Biochemist: The target is 8-oxo-dGTP diphosphatase from Bacteroidota, with this sequence: MNTEADVNDFIQNGYQEYLTHLSIDPVILGYHQQQLKILLLKWKGYKDWGLPGGFIKQREPLSKAAHRILKEKTSLSNLFLQQFYVFGDSPYRVQERSPQEFRDKFNLQVEDDNWLLKRTIAIGYFALVDYSKVRVQTDFFTEDYQWWDVAAVPKLLFDHNEAIDKALLTLRLQIYHQPIGYNLLPEKFTLPEIHSLYESILGKELDQRNFAKKLIALGLIQKLEERRSIGAHRSPYLYQFVKEKYEQALQEGIVHTY

The starting minibinder is: MLSPSTEKNLEQLFEELMRELFGDDDGDDDDDDFYDDFYDDDDDDDDDDDDDDRAERRRARRIMRLARQLYEEIKNDPEAFEFVLRLMNKRA

Structural biologist: None of these binders has been made or assayed, so every structure and outcome is a prediction.

Biochemist: Binder Glu56 rests against target Lys213, while binder Asn89 has no lasting contact. Describe the change in predicted affinity from E56Y with N89K.

Structural biologist: Predicted affinity rises, and this candidate becomes the reference, the design we build on and compare against. Tyr56 lies against target Asn210, Lys213 and Lys214, hydrogen-bonding to Asn210, and binder Lys89 forms a salt bridge with target Asp165. The ring's broad surface, the charge pairing or both could be responsible.

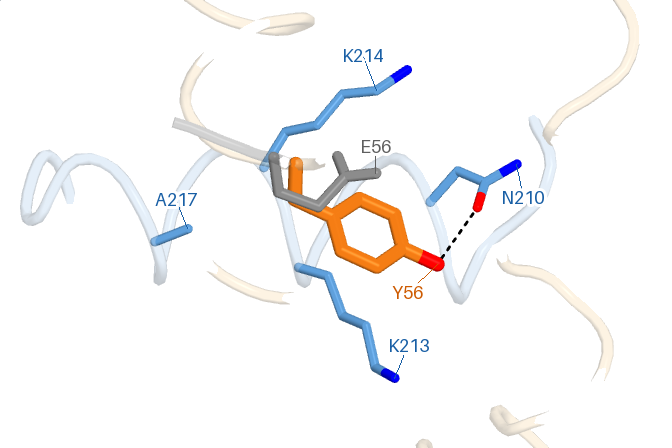
E56Y beside target Asn210, Lys213, Lys214 and Ala217, with the old side chain gray, the new one orange and target residues blue. These views use one predicted model apiece and draw its polar contacts as dashes; only those that persist from model to model count as bonds in the text.

Biochemist: In helix 3, binder Arg68 touches target His177. Would R68F strengthen the grip?

Structural biologist: Yes, it strengthens predicted binding, and the reference takes it on. Phe68 keeps target His177 and reaches Leu250 and Ile254, nonpolar partners that probably suit a ring better than a charge.

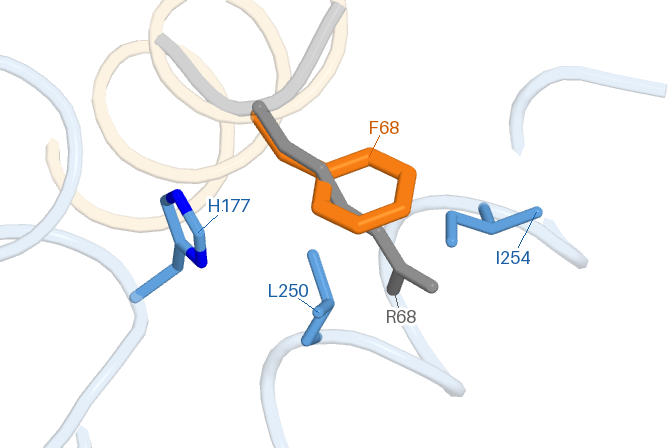
R68F with target His177, Leu250 and Ile254.

Biochemist: Binder Asp28, in a loop, has no regular partner, and Ala67 sits against target Leu173 and Tyr176. Can a candidate with D28E and A67S out-bind the reference?

Structural biologist: No, it is predicted to tie, so the reference stands. Glu28 stays unengaged. Ser67 hydrogen-bonds to target His177 and the Leu173 backbone but loses Tyr176. Those bonds may only repay the cost of taking a hydroxyl out of water.

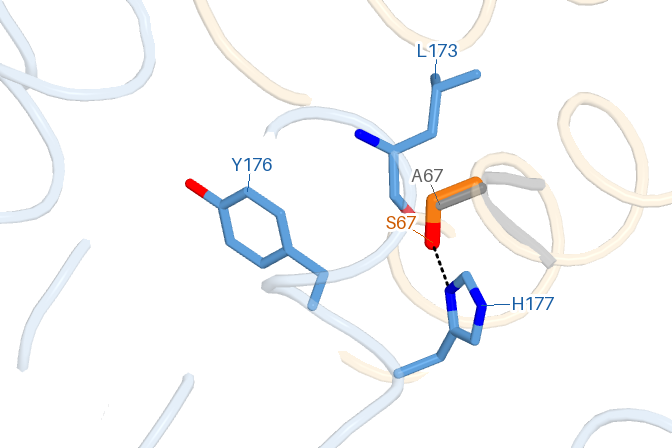
A67S with target Leu173, Tyr176 and His177.

Biochemist: Binder Glu20 grazes target Lys214, and binder Gly27 holds no contact. Binder Tyr71 hydrogen-bonds to target Gln82 and lies against Thr170, Leu173 and Gln174. Any binding benefit from E20D, G27S and Y71Q?

Structural biologist: No predicted benefit, no harm, and none is kept. Asp20 and Ser27 remain peripheral. Gln71 gives up target Gln82 and Thr170 but hydrogen-bonds to Gln174 and His177, plausibly an even trade.

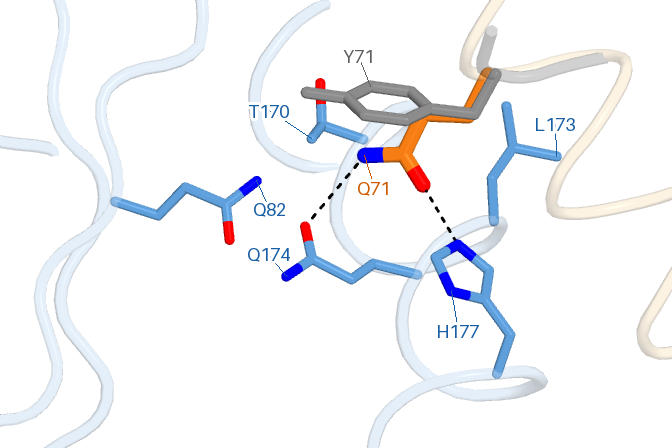
Y71Q with target Gln82, Thr170, Leu173, Gln174 and His177.

Biochemist: In helix 3, binder Met64 nestles among target Tyr176, His177, Leu220, Ala249 and Leu250. Does M64R reduce affinity?

Structural biologist: Yes, it sharply reduces predicted affinity, and the candidate is set aside. Arg64 retains only target His177, while binder Arg61 and Arg65 also lose contacts. The likely cost is nonpolar packing given up with little in this candidate to compensate.

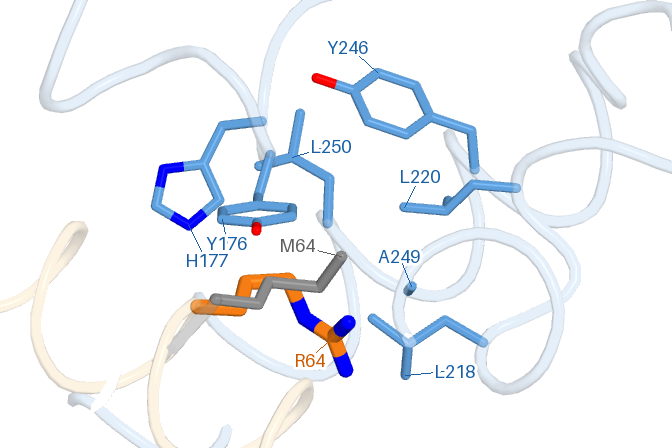
M64R with target residues including Tyr176, His177, Leu220, Ala249 and Leu250.

Biochemist: In helix 2, binder Tyr39 touches target Arg234 and Pro236, and its backbone hydrogen-bonds to target Arg227. Pick the word for binding with Y39D: stronger or weaker?

Structural biologist: Neither; it is predicted to be about equal, so Tyr39 stays. Asp39 loses target Pro236 but preserves the backbone bond and the Arg234 contact, suggesting that the ring is dispensable.

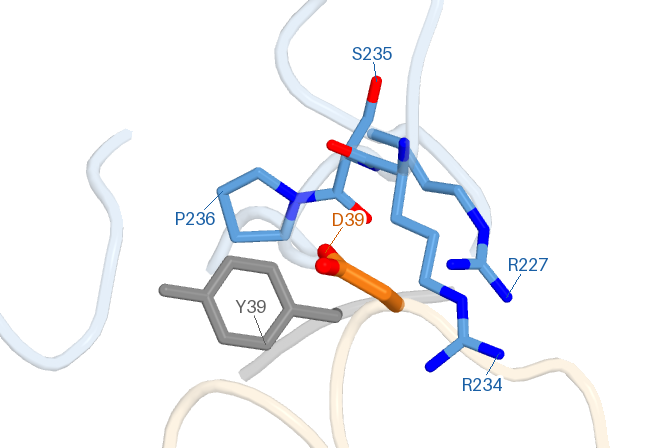
Y39D with target Arg227, Arg234, Ser235 and Pro236.

Biochemist: Binder Asp40, in a loop, forms a salt bridge with target Arg234. How does predicted affinity change with D40Q?

Structural biologist: Predicted affinity holds steady, and the reference is unchanged. Gln40 loses the bridge and only brushes target Arg227 and Tyr237. Nearby binder acids may make that charge redundant.

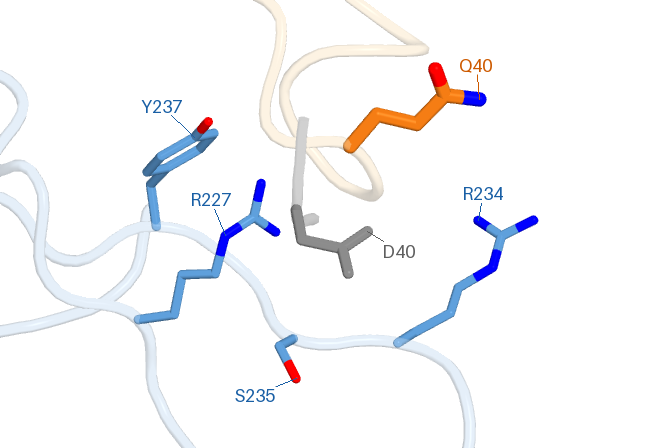
D40Q with target Arg227, Arg234, Ser235 and Tyr237.

Biochemist: Binder Phe38 touches target Leu191 and Gln208, binder Met64 occupies the site we described, and binder Leu70 meets target Leu173. Would F38L, M64Y and L70V strengthen the grip?

Structural biologist: No, the predicted grip is far weaker, and they are dropped. Leu38 touches target Leu191 and Pro192, and binder Val70 still meets target Leu173. Binder Tyr64 hydrogen-bonds to the backbone of target Leu250 but loses Leu220 and Ala249. A rigid ring may fit poorly there, or the smaller side chains may bury less surface; their effects cannot be separated.

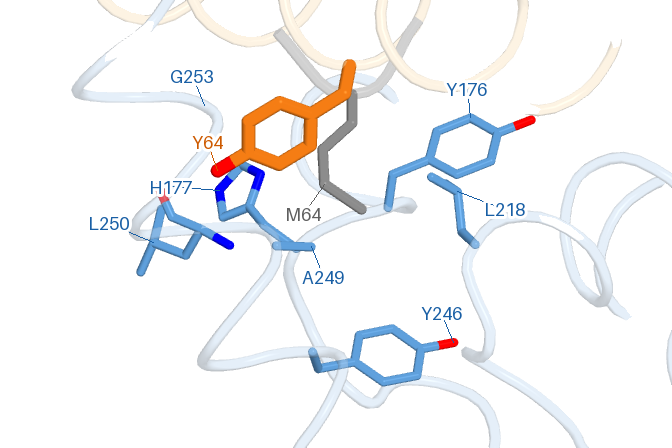
M64Y with target residues including Tyr176, His177, Leu250 and Gly253.

Biochemist: Binder Ile63 contacts target Tyr176 and Lys214, while binder Phe38 and Tyr71 have the partners already mentioned. Can F38H, I63V and Y71M together out-bind the reference?

Structural biologist: No, this candidate falls short in predicted binding and is not kept. The binder shifts position, and His38 finds no stable partner. Val63 loses target Lys214, and binder Met71 loses target Gln174 and the Gln82 hydrogen bond. Thinner contact across several sites probably explains it.

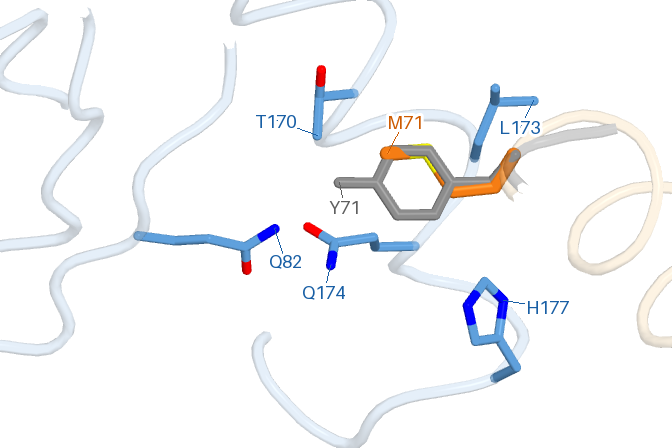
Y71M with target Gln82, Thr170, Leu173, Gln174 and His177.

Biochemist: Binder Asp37 has no persistent contact, and Met64 has its usual neighbours. In helix 4, binder Met88 touches target Leu169 and Arg172. Any binding benefit from D37M, M64R and M88D?

Structural biologist: Yes, a predicted benefit, and all three enter the reference. Met37 lies against target Arg209. Binder Asp88 keeps target Leu169 and forms a salt bridge with Arg172, while binder Arg64 touches target Tyr176, His177 and Leu218. Since M64R alone is strongly unfavourable, its companions presumably offset the cost or let it settle differently, but neither can be singled out.

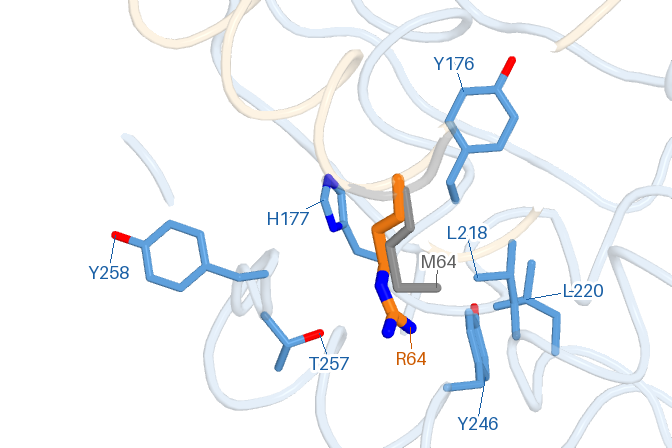
M64R with target residues including Tyr176, His177 and Leu218.

Biochemist: Binder Phe38 now rests on target Leu191 and Pro192, and binder Ile74 skims target Leu169 and Leu173. Do F38Y and I74V reduce affinity?

Structural biologist: Yes, they reduce predicted affinity, so neither stays. Tyr38 keeps its partners and adds a backbone hydrogen bond with target Tyr237, while binder Val74 skims only target Leu173. These local changes hardly explain the decline, though helix 3 loses some contacts, including binder Arg64 with target Tyr176.

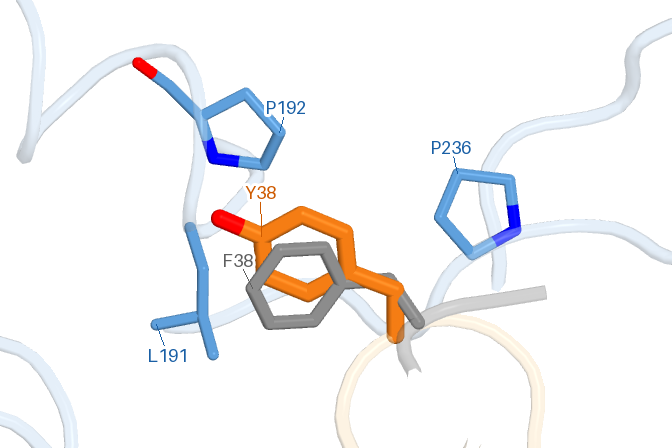
F38Y with target Leu191, Pro192 and Pro236.

Biochemist: Binder Leu21, in helix 1, and Ile63 both touch target Tyr176. With L21Y and I63F, is binding stronger or weaker?

Structural biologist: Weaker, by prediction, and the reference stands. Tyr21 adds target Ile175, Leu202 and a hydrogen bond to the Arg172 backbone. However, the binder moves, Phe63 has no settled contact, and binder Tyr56 loses target Asn210. The two rings may crowd this site.

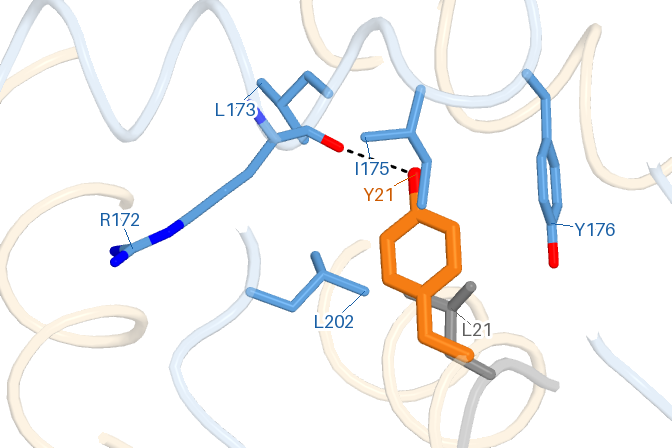
L21Y with target Arg172, Leu173, Ile175, Tyr176 and Leu202.

Biochemist: Binder Ile63 meets target Tyr176, and binder Phe81, in helix 4, lies against target Tyr85, Lys166 and Leu169. Describe the change in predicted affinity from I63Y and F81S.

Structural biologist: Predicted affinity falls steeply, and both are discarded. Tyr63 touches target Leu173, Ile175 and Tyr176 and hydrogen-bonds to the Arg172 backbone, but binder Ser81 offers only a hydrogen bond to target Lys166. The binder shifts, and its Tyr71 loses the bond to target Gln82. Lost aromatic packing at 81, extra bulk at 63 or both may be responsible.

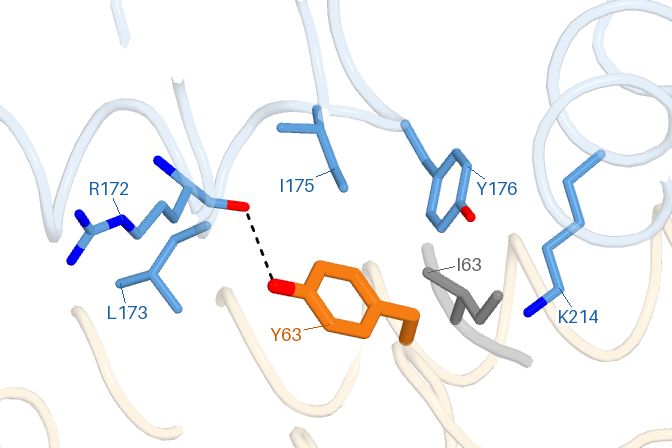
I63Y with target Arg172, Leu173, Ile175, Tyr176 and Lys214.

Biochemist: Binder Asp24, in a loop, is unengaged. Binder Glu82 forms a salt bridge with target Lys166 but sits near the like-charged Glu162. Would D24P and E82D strengthen the grip?

Structural biologist: No, predicted binding stays roughly where it is, and neither is adopted. Pro24 is also unengaged, and Asp82 keeps both charged neighbours, so attraction and repulsion probably balance much as before.

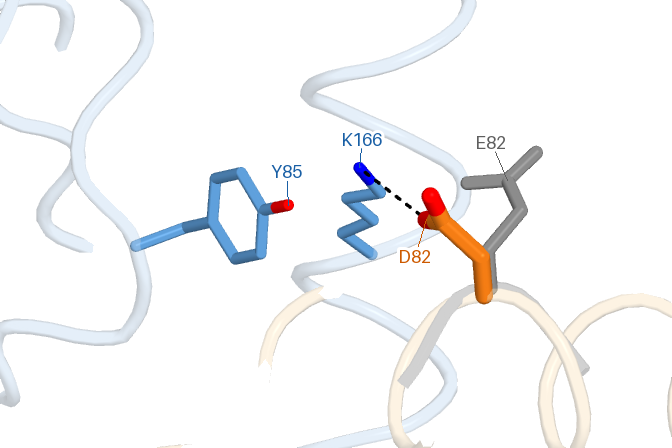
E82D with target Tyr85 and Lys166.

Biochemist: Which design comes out best overall?

Structural biologist: The one carrying D37M, E56Y, M64R, R68F, M88D and N89K. Its predicted binding is far better than the starting design's, and its interface is modelled with confidence: MLSPSTEKNLEQLFEELMRELFGDDDGDDDDDDFYDMFYDDDDDDDDDDDDDDRAYRRRARRIRRLAFQLYEEIKNDPEAFEFVLRLDKKRA

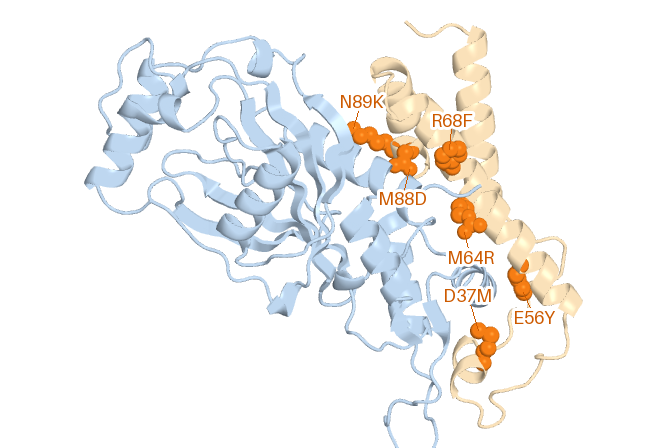
The whole final complex, with the target pale blue, the binder pale orange and side chains that differ from the start as orange spheres.

Biochemist: What does this target want from a binder?

Structural biologist: The predictions favour nonpolar cover over target Leu169, Leu173 and Tyr176, supplied by binder Leu21, Ile63, Ala67, Leu70, Tyr71, Phe81, Val84 and Leu85. They also favour phenylalanine at binder position 68, beside target His177, the only gain traced to a single replacement.

Grouped replacements suggest tyrosine at binder position 56 for target Asn210, methionine at 37 for target Arg209, and retaining phenylalanine at 38 for target Leu191 and Pro192. They also support complementary charges: an acid at 88 for target Arg172 and a base at 89 for target Asp165.

Binder position 64 depends on context, with arginine faring well only alongside D37M and M88D. The loop replacements tried make little difference. The predictions disfavour combinations that put a ring at binder position 63, alter Phe38 or strip the ring from Phe81, even when they add hydrogen bonds.